Q: What is the target, and what is the starting design?

A: The target is ribosome-binding factor A from an unclassified Spirochaetota bacterium, possibly just one domain of it. The design is a three-helix minibinder of 76 residues.

Target: MDYRTQKLEELIKEKLSLLLVKGLKDPRLLDSFITILDVKLARDGRSAKVIISVIGSEKEKSDAIRGFESARGFIQMKIGKELRVKYIPHLYFQLDDETEDRVRLVHRLIELERGEE

Starting binder: SERELRQQVKKDWKELRPLIAKLADKDESGAIKVLSITINVVKELKRNAENYTPEQALQKIIATYQALIEFVKGQL

Predicted complex (target, then binder):
């Protein structure tokens, strides 16, 4: 992965994180704990995956993704203006699958193995 | 418990978020550094998830975010 790709990924992550705290009005994005963990740019530079962590219920996780998808055009417009790029990549929003759920699963399995409580 | 700690994280984030937004208006670089800290604590806990109970992870987020709230208030 070249240095320019990493710099663009970091810039998108920074600007999106700032936009999340300053400019997104959707209750599904305002009322939940949401963190932009990473941005992964495709090799051709035309799309990027935005990796999101949500601490909350499955409904809150689904609602966050829907909120980001509903706001995609606005997000791309705002970030495109700030980055001075000819084309901002198309953003695909994706939950960071299962790391939080893995911790919960491990604790659930430990409880079941000890069983008698 | 864990439910109460999740609610506390959400409460602290709801307090911290507008403070970061205010800081960004006067010191964008500082706001980006604060945001990086909020992100990096979550990333570290997810990378090392097997080393923490859910309660321990939430407590670390709470401690970090509460320290950032006080720090940002001092910058404003």
């Amino acid at each position: 992965m070249d240095y320019r790709t990493q710099k663009l990924e970091e810039l998108i992550k920074e600007k999106l994180s700032l936009l999340l705290v300053k400019g997104l009005k959707d209750p599904r994005l305002l009322d939940s704990f949401i963190t932009i963990l990473d941005v992964k740019l495709a090799r051709d530079g035309r799309s990027a995956k935005v990796i999101i962590s949500v601490i909350g219920s499955e409904k809150e996780k689904s609602d966050a993704i829907r909120g980001f998808e509903s706001a995609r055009g606005f997000i791309q417009m705002k970030i495109g203006k700030e980055l001075r790029v000819k084309y901002i990549p198309h953003l695909y929003f994706q939950l960071d699958d299962e790391t939080e759920d893995r911790v919960r699963l491990v604790h659930r399995l430990i409880e079941l193995e000890r069983g008698e409580e | 418990s864990e439910r109460e700690l999740r609610q506390q994280v959400k409460k602290d984030w709801k307090e911290l978020r507008p403070l970061i937004a205010k800081l960004a208006d006067k010191d964008e670089s500082g706001a980006i550094k604060v945001l990086s800290i909020t992100i990096n604590v979550v990333k570290e806990l997810k990378r090392n998830a097997e080393n923490y109970t859910p309660e321990q992870a939430l407590q670390k987020i709470i401690a970090t975010y509460q320290a950032l709230i006080e720090f940002v208030k001092g910058q404003l």

All structures and outcomes here come from computed predictions judged at the interface, not from measurements.

Q: How does the binder sit?

A: Helix 1 lies against the target's Val21, Leu30 and Phe33. Helix 2 runs along the target helix bearing Glu14, Ser17 and Leu18, then reaches its strand at Thr35 and Leu37. Helix 3 meets the target's Phe33, Ile55 and Val103. Each variant edits the parent, meaning the best binder so far, and is compared with it.

Q: What comes of A21N with I32E? The binder's Ala21 only grazes target Val21 and Lys22, while its Ile32 rests against target Glu14.

A: The variant is far less likely to bind, by the model, and has no reliable placement on the target. A glutamate beside target Glu14 could be repelled, but the two edits are not tested separately.

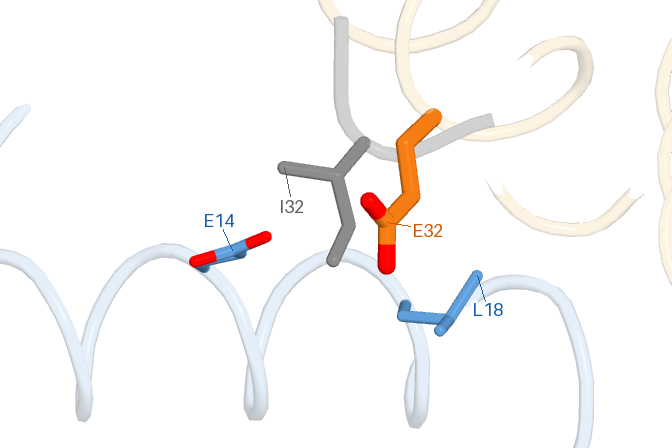
I32E near target Glu14 and Leu18, with the old side chain in gray, the new one in orange and target residues in blue. Dashes in these pictures mark polar contacts in a single prediction; the text follows the consensus of the predictions, so the two can differ.

Q: And R6D, K10G and I39Y? In helix 1, Arg6 leans on target Ile55 and Lys10 forms a salt bridge with target Glu60. Ile39, in helix 2, touches target Lys13 and Thr35.

A: Computed binding goes down sharply. Asp6 and Gly10 make no lasting contact, and Tyr39 keeps only target Lys13. The binder's Val42 also leaves target Phe33, and its Lys43 loses a hydrogen bond to the target backbone. Glycine may loosen the helix, though no single edit can be blamed.

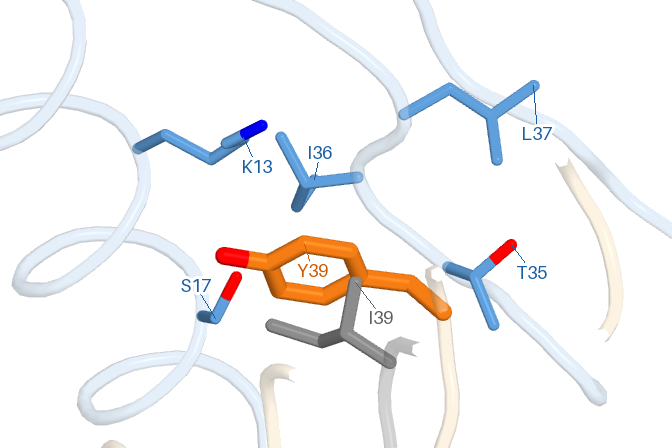
I39Y with target Lys13, Thr35 and Leu37.

Q: Lys46, late in helix 2, lies against target Leu37 and forms a salt bridge with target Asp96. What does K46Q do?

A: It is predicted to weaken binding. Gln46 hydrogen-bonds to target Asp96 and touches target Thr99. Losing the ion pair and the Leu37 contact may be the cost in this parent, though one swap cannot show that a positive charge is required.

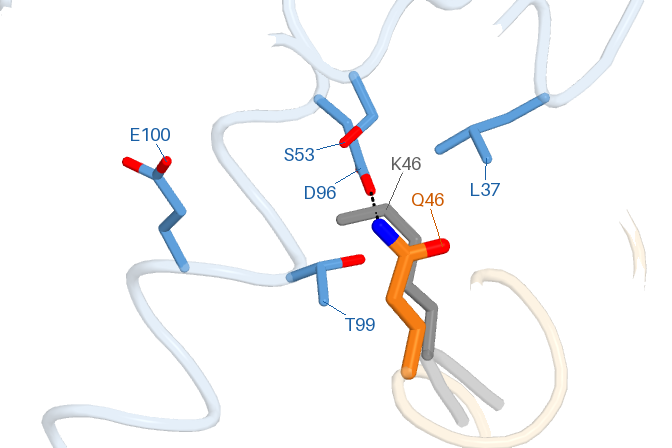
K46Q with target Leu37, Asp96 and Thr99.

Q: What about D25L, where the aspartate at the end of helix 1 pairs with target Lys22?

A: The modelled interface deteriorates. Leu25 finds no consistent partner, and a few contacts shift elsewhere. Leucine cannot complement the lysine's charge, so the missing salt bridge is the likely reason.

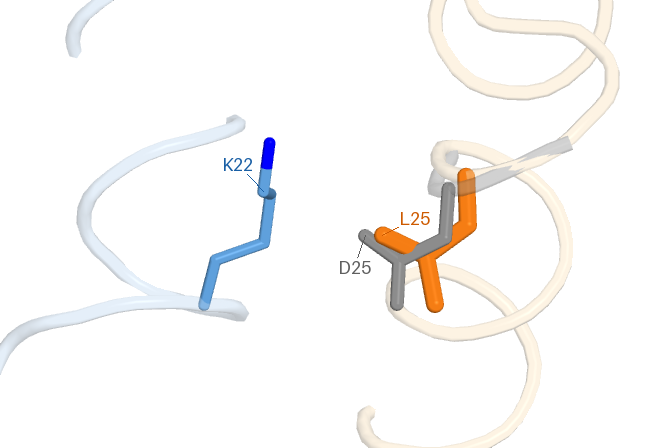
D25L beside target Lys22.

Q: How do K10M, A21I and K46E fare together? The two binder lysines pair with target Glu60 and Asp96, and Ala21 lightly brushes target Val21 and Lys22.

A: Computed binding drops steeply, and the model cannot settle on a pose. Two salt bridges are given up while a small residue grows bulky, and any of these could contribute.

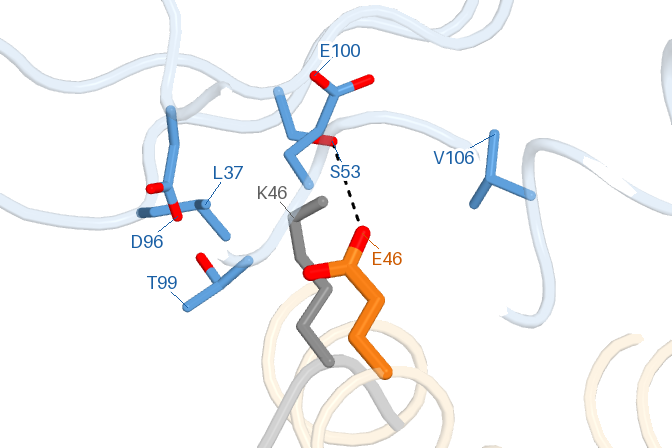
K46E with target Leu37, Asp96 and Glu100.

Q: Take R17L, I32L and K43E. Arg17 covers target Val21 and Leu30 and hydrogen-bonds to the Leu30 backbone. Ile32 touches target Glu14. Lys43, near target Lys13, pairs with target Asp38 and meets target Leu37, hydrogen-bonding to its backbone.

A: By the model, this combination is much less likely to bind, with no trustworthy docking. Leucine cannot make the arginine's hydrogen bond, and Glu43 would face an acidic target residue, but their shares of the loss are unknown.

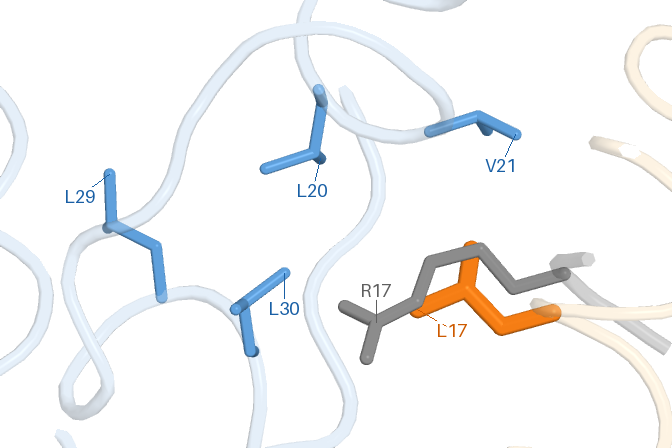
R17L with target Val21 and Leu30.

Q: What happens with L35Y and L58P? Leu35 in helix 2 nestles against target Ser17 and Leu18, and Leu58 in helix 3 against target Ile55.

A: The pair is predicted to weaken binding greatly, leaving the pose uncertain. Tyrosine may be too large for its site, and proline within a helix breaks backbone hydrogen bonding. Either might be enough.

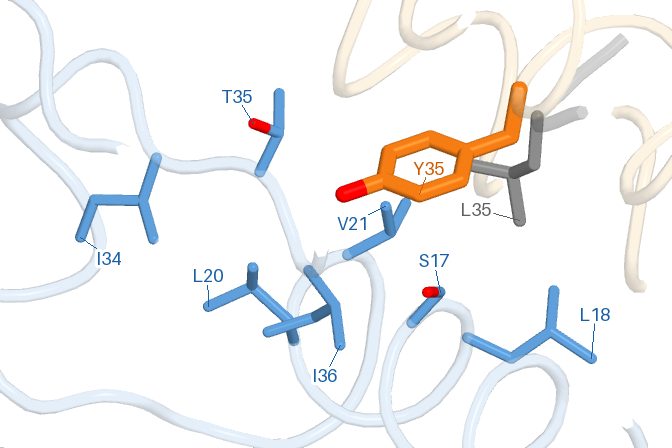
L35Y with target Ser17, Leu18 and Val21.

Q: Thr53, in the loop before helix 3, has no regular contact with the target. Does T53E matter?

A: Computed binding is essentially unchanged, and the parent stays. Glu53 just skims target Ile110, apparently too peripheral a contact to count.

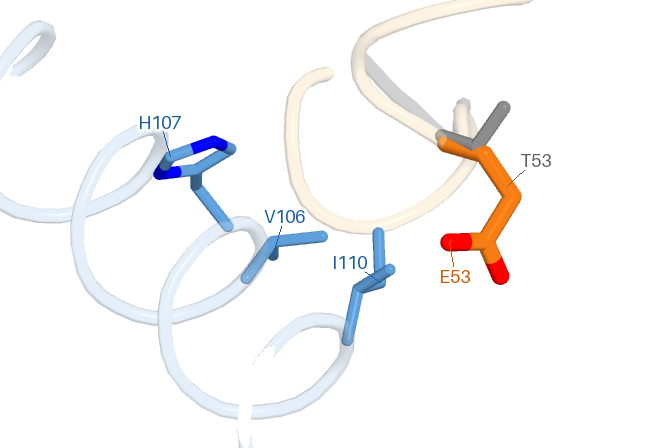
T53E near target Val106, His107 and Ile110.

Q: Trp13 in helix 1 spans target Val21 and Phe33. What is the effect of W13F?

A: This variant is less likely to bind, by the model. Phe13 keeps target Phe33 but loses target Val21, which the binder's Ile20 now touches. The smaller ring probably cannot cover both hydrophobic side chains as the indole does.

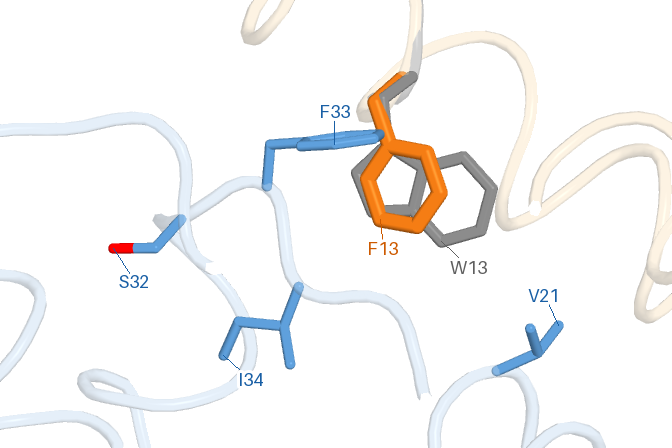
W13F with target Val21, Ser32 and Phe33.

Q: And Y52M, at a loop tyrosine that faintly touches target His107?

A: The modelled interface is about as good as before, so the edit is not kept. Met52 has no stable partner. The binder's Lys46 gains a salt bridge to target Glu100, while its Ala49 leaves target Val103. The tyrosine seems to contribute little.

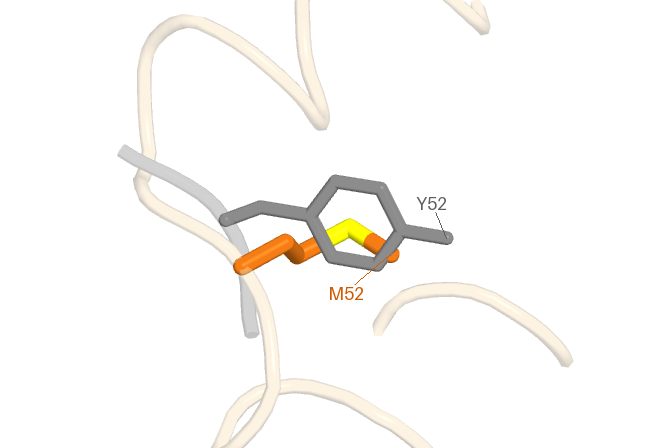
Y52M, with no target residue close enough to be drawn.

Q: What of K10V, K43V and L58M? Lys10 pairs with target Glu60, Lys43 engages target Asp38 and Leu37 near Lys13, and Leu58 rests on target Ile55.

A: Computed binding goes down. Val10 only brushes target Asp31, Phe33 and Ile55, Val43 retains target Leu37, and Met58 makes no dependable contact. Polar and hydrophobic contacts are lost with little in return, but the cause cannot be narrowed to one edit.

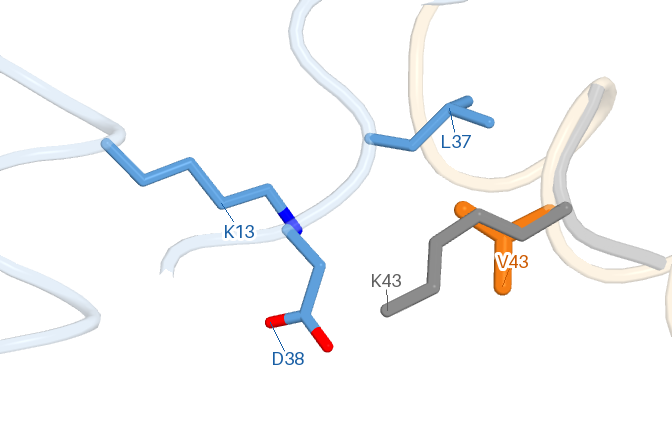
K43V with target Lys13, Leu37 and Asp38.

Q: Consider K14I, R17M and L35F. Lys14 grazes target Asp31, Arg17 holds target Val21 and Leu30, and Leu35 sits against target Ser17 and Leu18.

A: The modelled interface deteriorates badly, and no convincing pose emerges. Methionine lacks the arginine's hydrogen-bond donors, and a ring at 35 may crowd the target helix. Both explanations are inferences from a mixed variant.

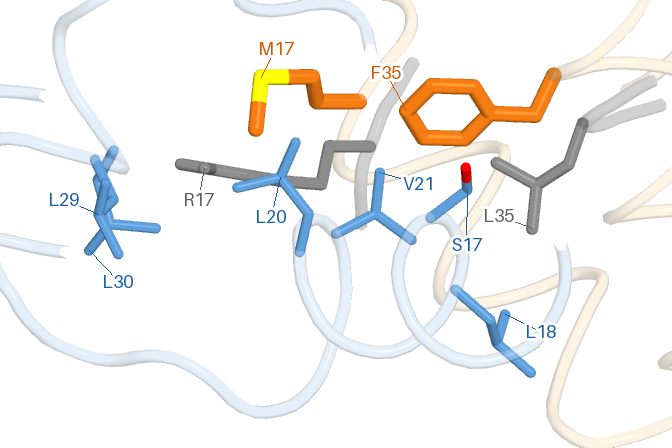
R17M and L35F with target Ser17, Leu18, Val21 and Leu30.

Q: Pro54 begins helix 3 and touches target Val103 and His107. How does P54L turn out?

A: The edit is predicted to weaken binding. Leu54 holds neither partner, although the binder's Ile39 picks up target Leu37. Proline suits the start of a helix, and its compact ring may fit this spot better.

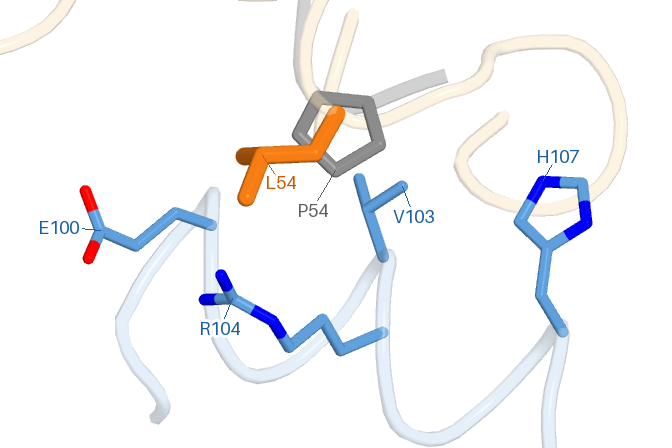
P54L with target Val103, Arg104 and His107.

Q: What does L35R do alone, replacing the leucine against target Ser17 and Leu18?

A: Computed binding falls a long way, and the binder has no credible placement. This isolates position 35. A long, charged side chain probably cannot fit this largely nonpolar site, and the tyrosine and phenylalanine variants are also consistent with limited room.

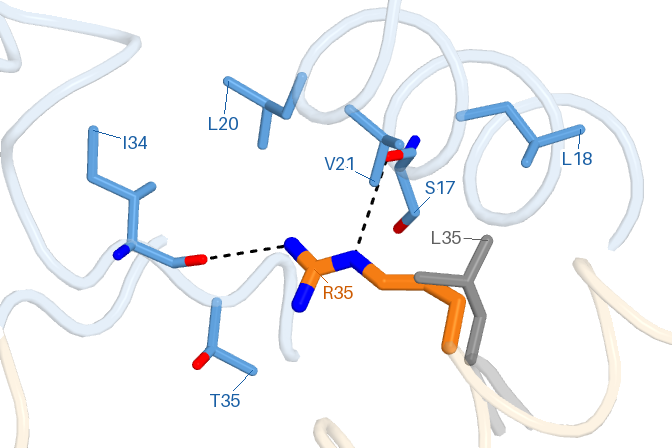
L35R with target Ser17, Leu18, Leu20 and Val21.

Q: How about S36K with A49P? Ser36 in helix 2 has no persistent target contact, and Ala49, in the following loop, touches target Val103.

A: The modelled interface improves, and this variant becomes the parent. Lys36 forms salt bridges with target Glu10 and Glu14. Pro49 keeps target Val103, while the binder's Leu58 loses target Ile55. Charge pairing on the acidic patch and a stiffer loop are both plausible contributors.

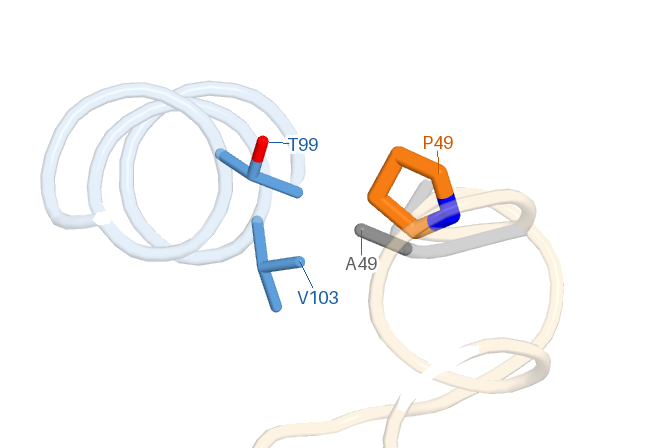
A49P with target Thr99 and Val103.

Q: Ile39 lies against target Lys13 and Thr35. What follows from I39R?

A: It is predicted to strengthen binding and is carried forward. Arg39 keeps both contacts, adds target Ile36 and Leu37, and pairs with target Glu10. The binder's Lys36 lets go of target Glu14, and its Leu58 regains target Ile55. Arginine's reach along the strand and its charged tip seem to outweigh the like charge of target Lys13.

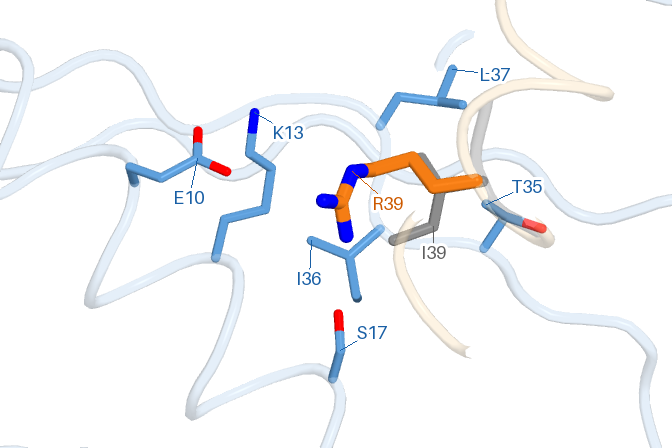
I39R with target Glu10, Lys13, Thr35, Ile36 and Leu37.

Q: What about R6Q, K43I and Y65L? In this parent, Arg6 is near the similarly charged target Arg104. Lys43 pairs with target Asp38 but is close to target Lys13. Tyr65, in helix 3, meets target Phe33.

A: Computed binding goes up, making this the new parent. Gln6 lies against target Ile55 and Gly56 and hydrogen-bonds to the Gly56 backbone. Ile43 only skims target Leu37, and Leu65 keeps target Phe33. The binder's Trp13 gains a hydrogen bond to the target's Leu30 backbone, although its Glu28 and Arg39 lose salt bridges. Relief of two like-charge encounters and closer seating of helix 1 may explain the gain, which belongs to the three edits jointly.

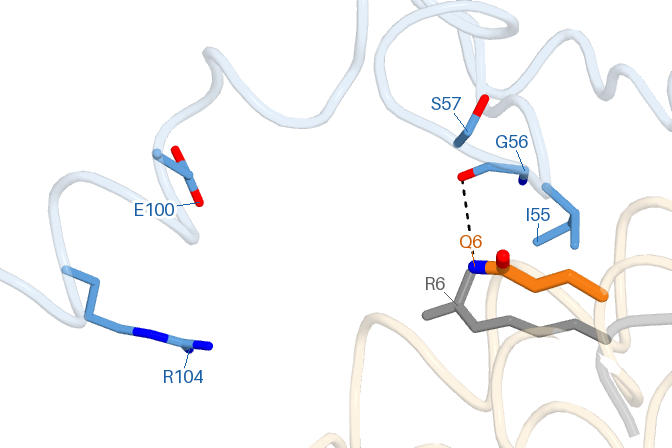
R6Q with target Ile55, Gly56 and Arg104.

Q: And K46D with I61V? Lys46 still touches target Leu37 and pairs with target Asp96, while Ile61 in helix 3 contacts target Phe33 and Ile55.

A: By the model, the variant is about as likely to bind as the parent, which is retained. Val61 keeps both partners. Asp46 hydrogen-bonds to target Thr99 but sits near the negative target Asp96. The contacts do not explain why this is tolerated when K46Q was not, though the parent differs and I61V comes along.

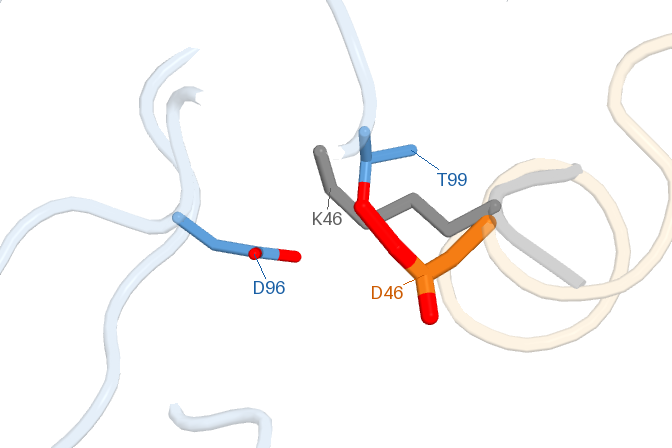
K46D with target Asp96 and Thr99, the old binder laid onto the new pose.

Q: What results from W13L, R17Y and I20Y? Trp13 covers target Val21, Ser32 and Phe33, and Arg17 covers target Val21 and Leu30. Both hydrogen-bond to the backbone of that target loop. Ile20 touches target Val21.

A: The set is predicted to weaken binding severely. Leu13 keeps target Ser32 and Phe33, Tyr17 keeps target Leu30, and Tyr20 keeps target Val21, but the backbone hydrogen bonds vanish. The binder's Val9 also loses target Phe33 and Ile55. Helix 1 probably loses its anchoring, though the edits cannot be separated.

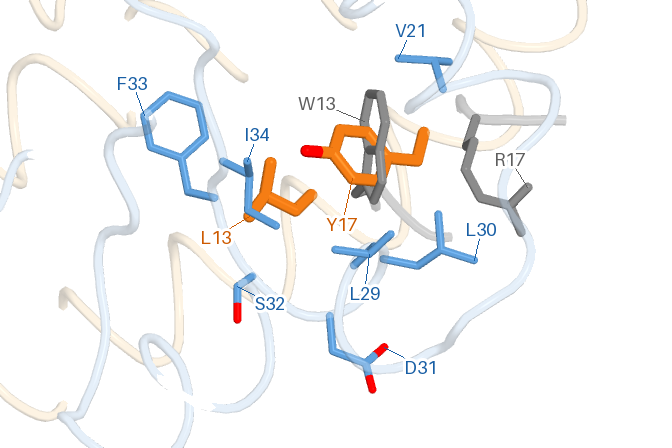
W13L and R17Y with target Val21, Leu30, Ser32 and Phe33.

Q: Which design is best overall?

A: The one carrying R6Q, S36K, I39R, K43I, A49P and Y65L. Its predicted interface is confident, and it is far more likely to bind than the start, by the model.

Final binder: SERELQQQVKKDWKELRPLIAKLADKDESGAIKVLKITRNVVIELKRNPENYTPEQALQKIIATLQALIEFVKGQL

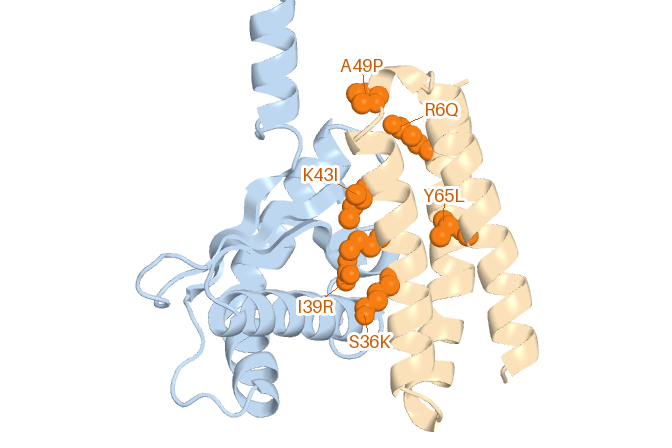
The whole final complex, with the target pale blue, the binder pale orange and side chains that differ from the start as orange spheres.

Q: So what does this target want from a binder?

A: The predictions favor a hydrophobic center. Binder Leu35 fits against target Ser17, Leu18 and Val21, and Trp13 spans target Val21 and Phe33, with single edits supporting both. Binder Val9, Val42, Ile61 and Leu65 add nonpolar contacts around target Phe33.

Around that center, they favor side chains that hydrogen-bond to the target backbone: Gln6 to Gly56, Trp13 to Leu30 and Ser32, Arg17 to Leu30, and Arg39 to Ile36. Of these, positions 6 and 17 are changed only alongside other edits. At the rim, binder Asp25 suits target Lys22, binder Lys10 pairs with target Glu60, and binder Lys46 pairs with target Asp96, though that last bridge is not always needed. Loop positions 52 and 53 appear tolerant.

The predictions argue against a charged side chain like arginine at 35, a smaller one at 13, and leucine in place of Asp25 or Pro54. More tentatively, they disfavor aromatic rings at 35, replacing Arg17, and glycine or proline in the middle of a helix.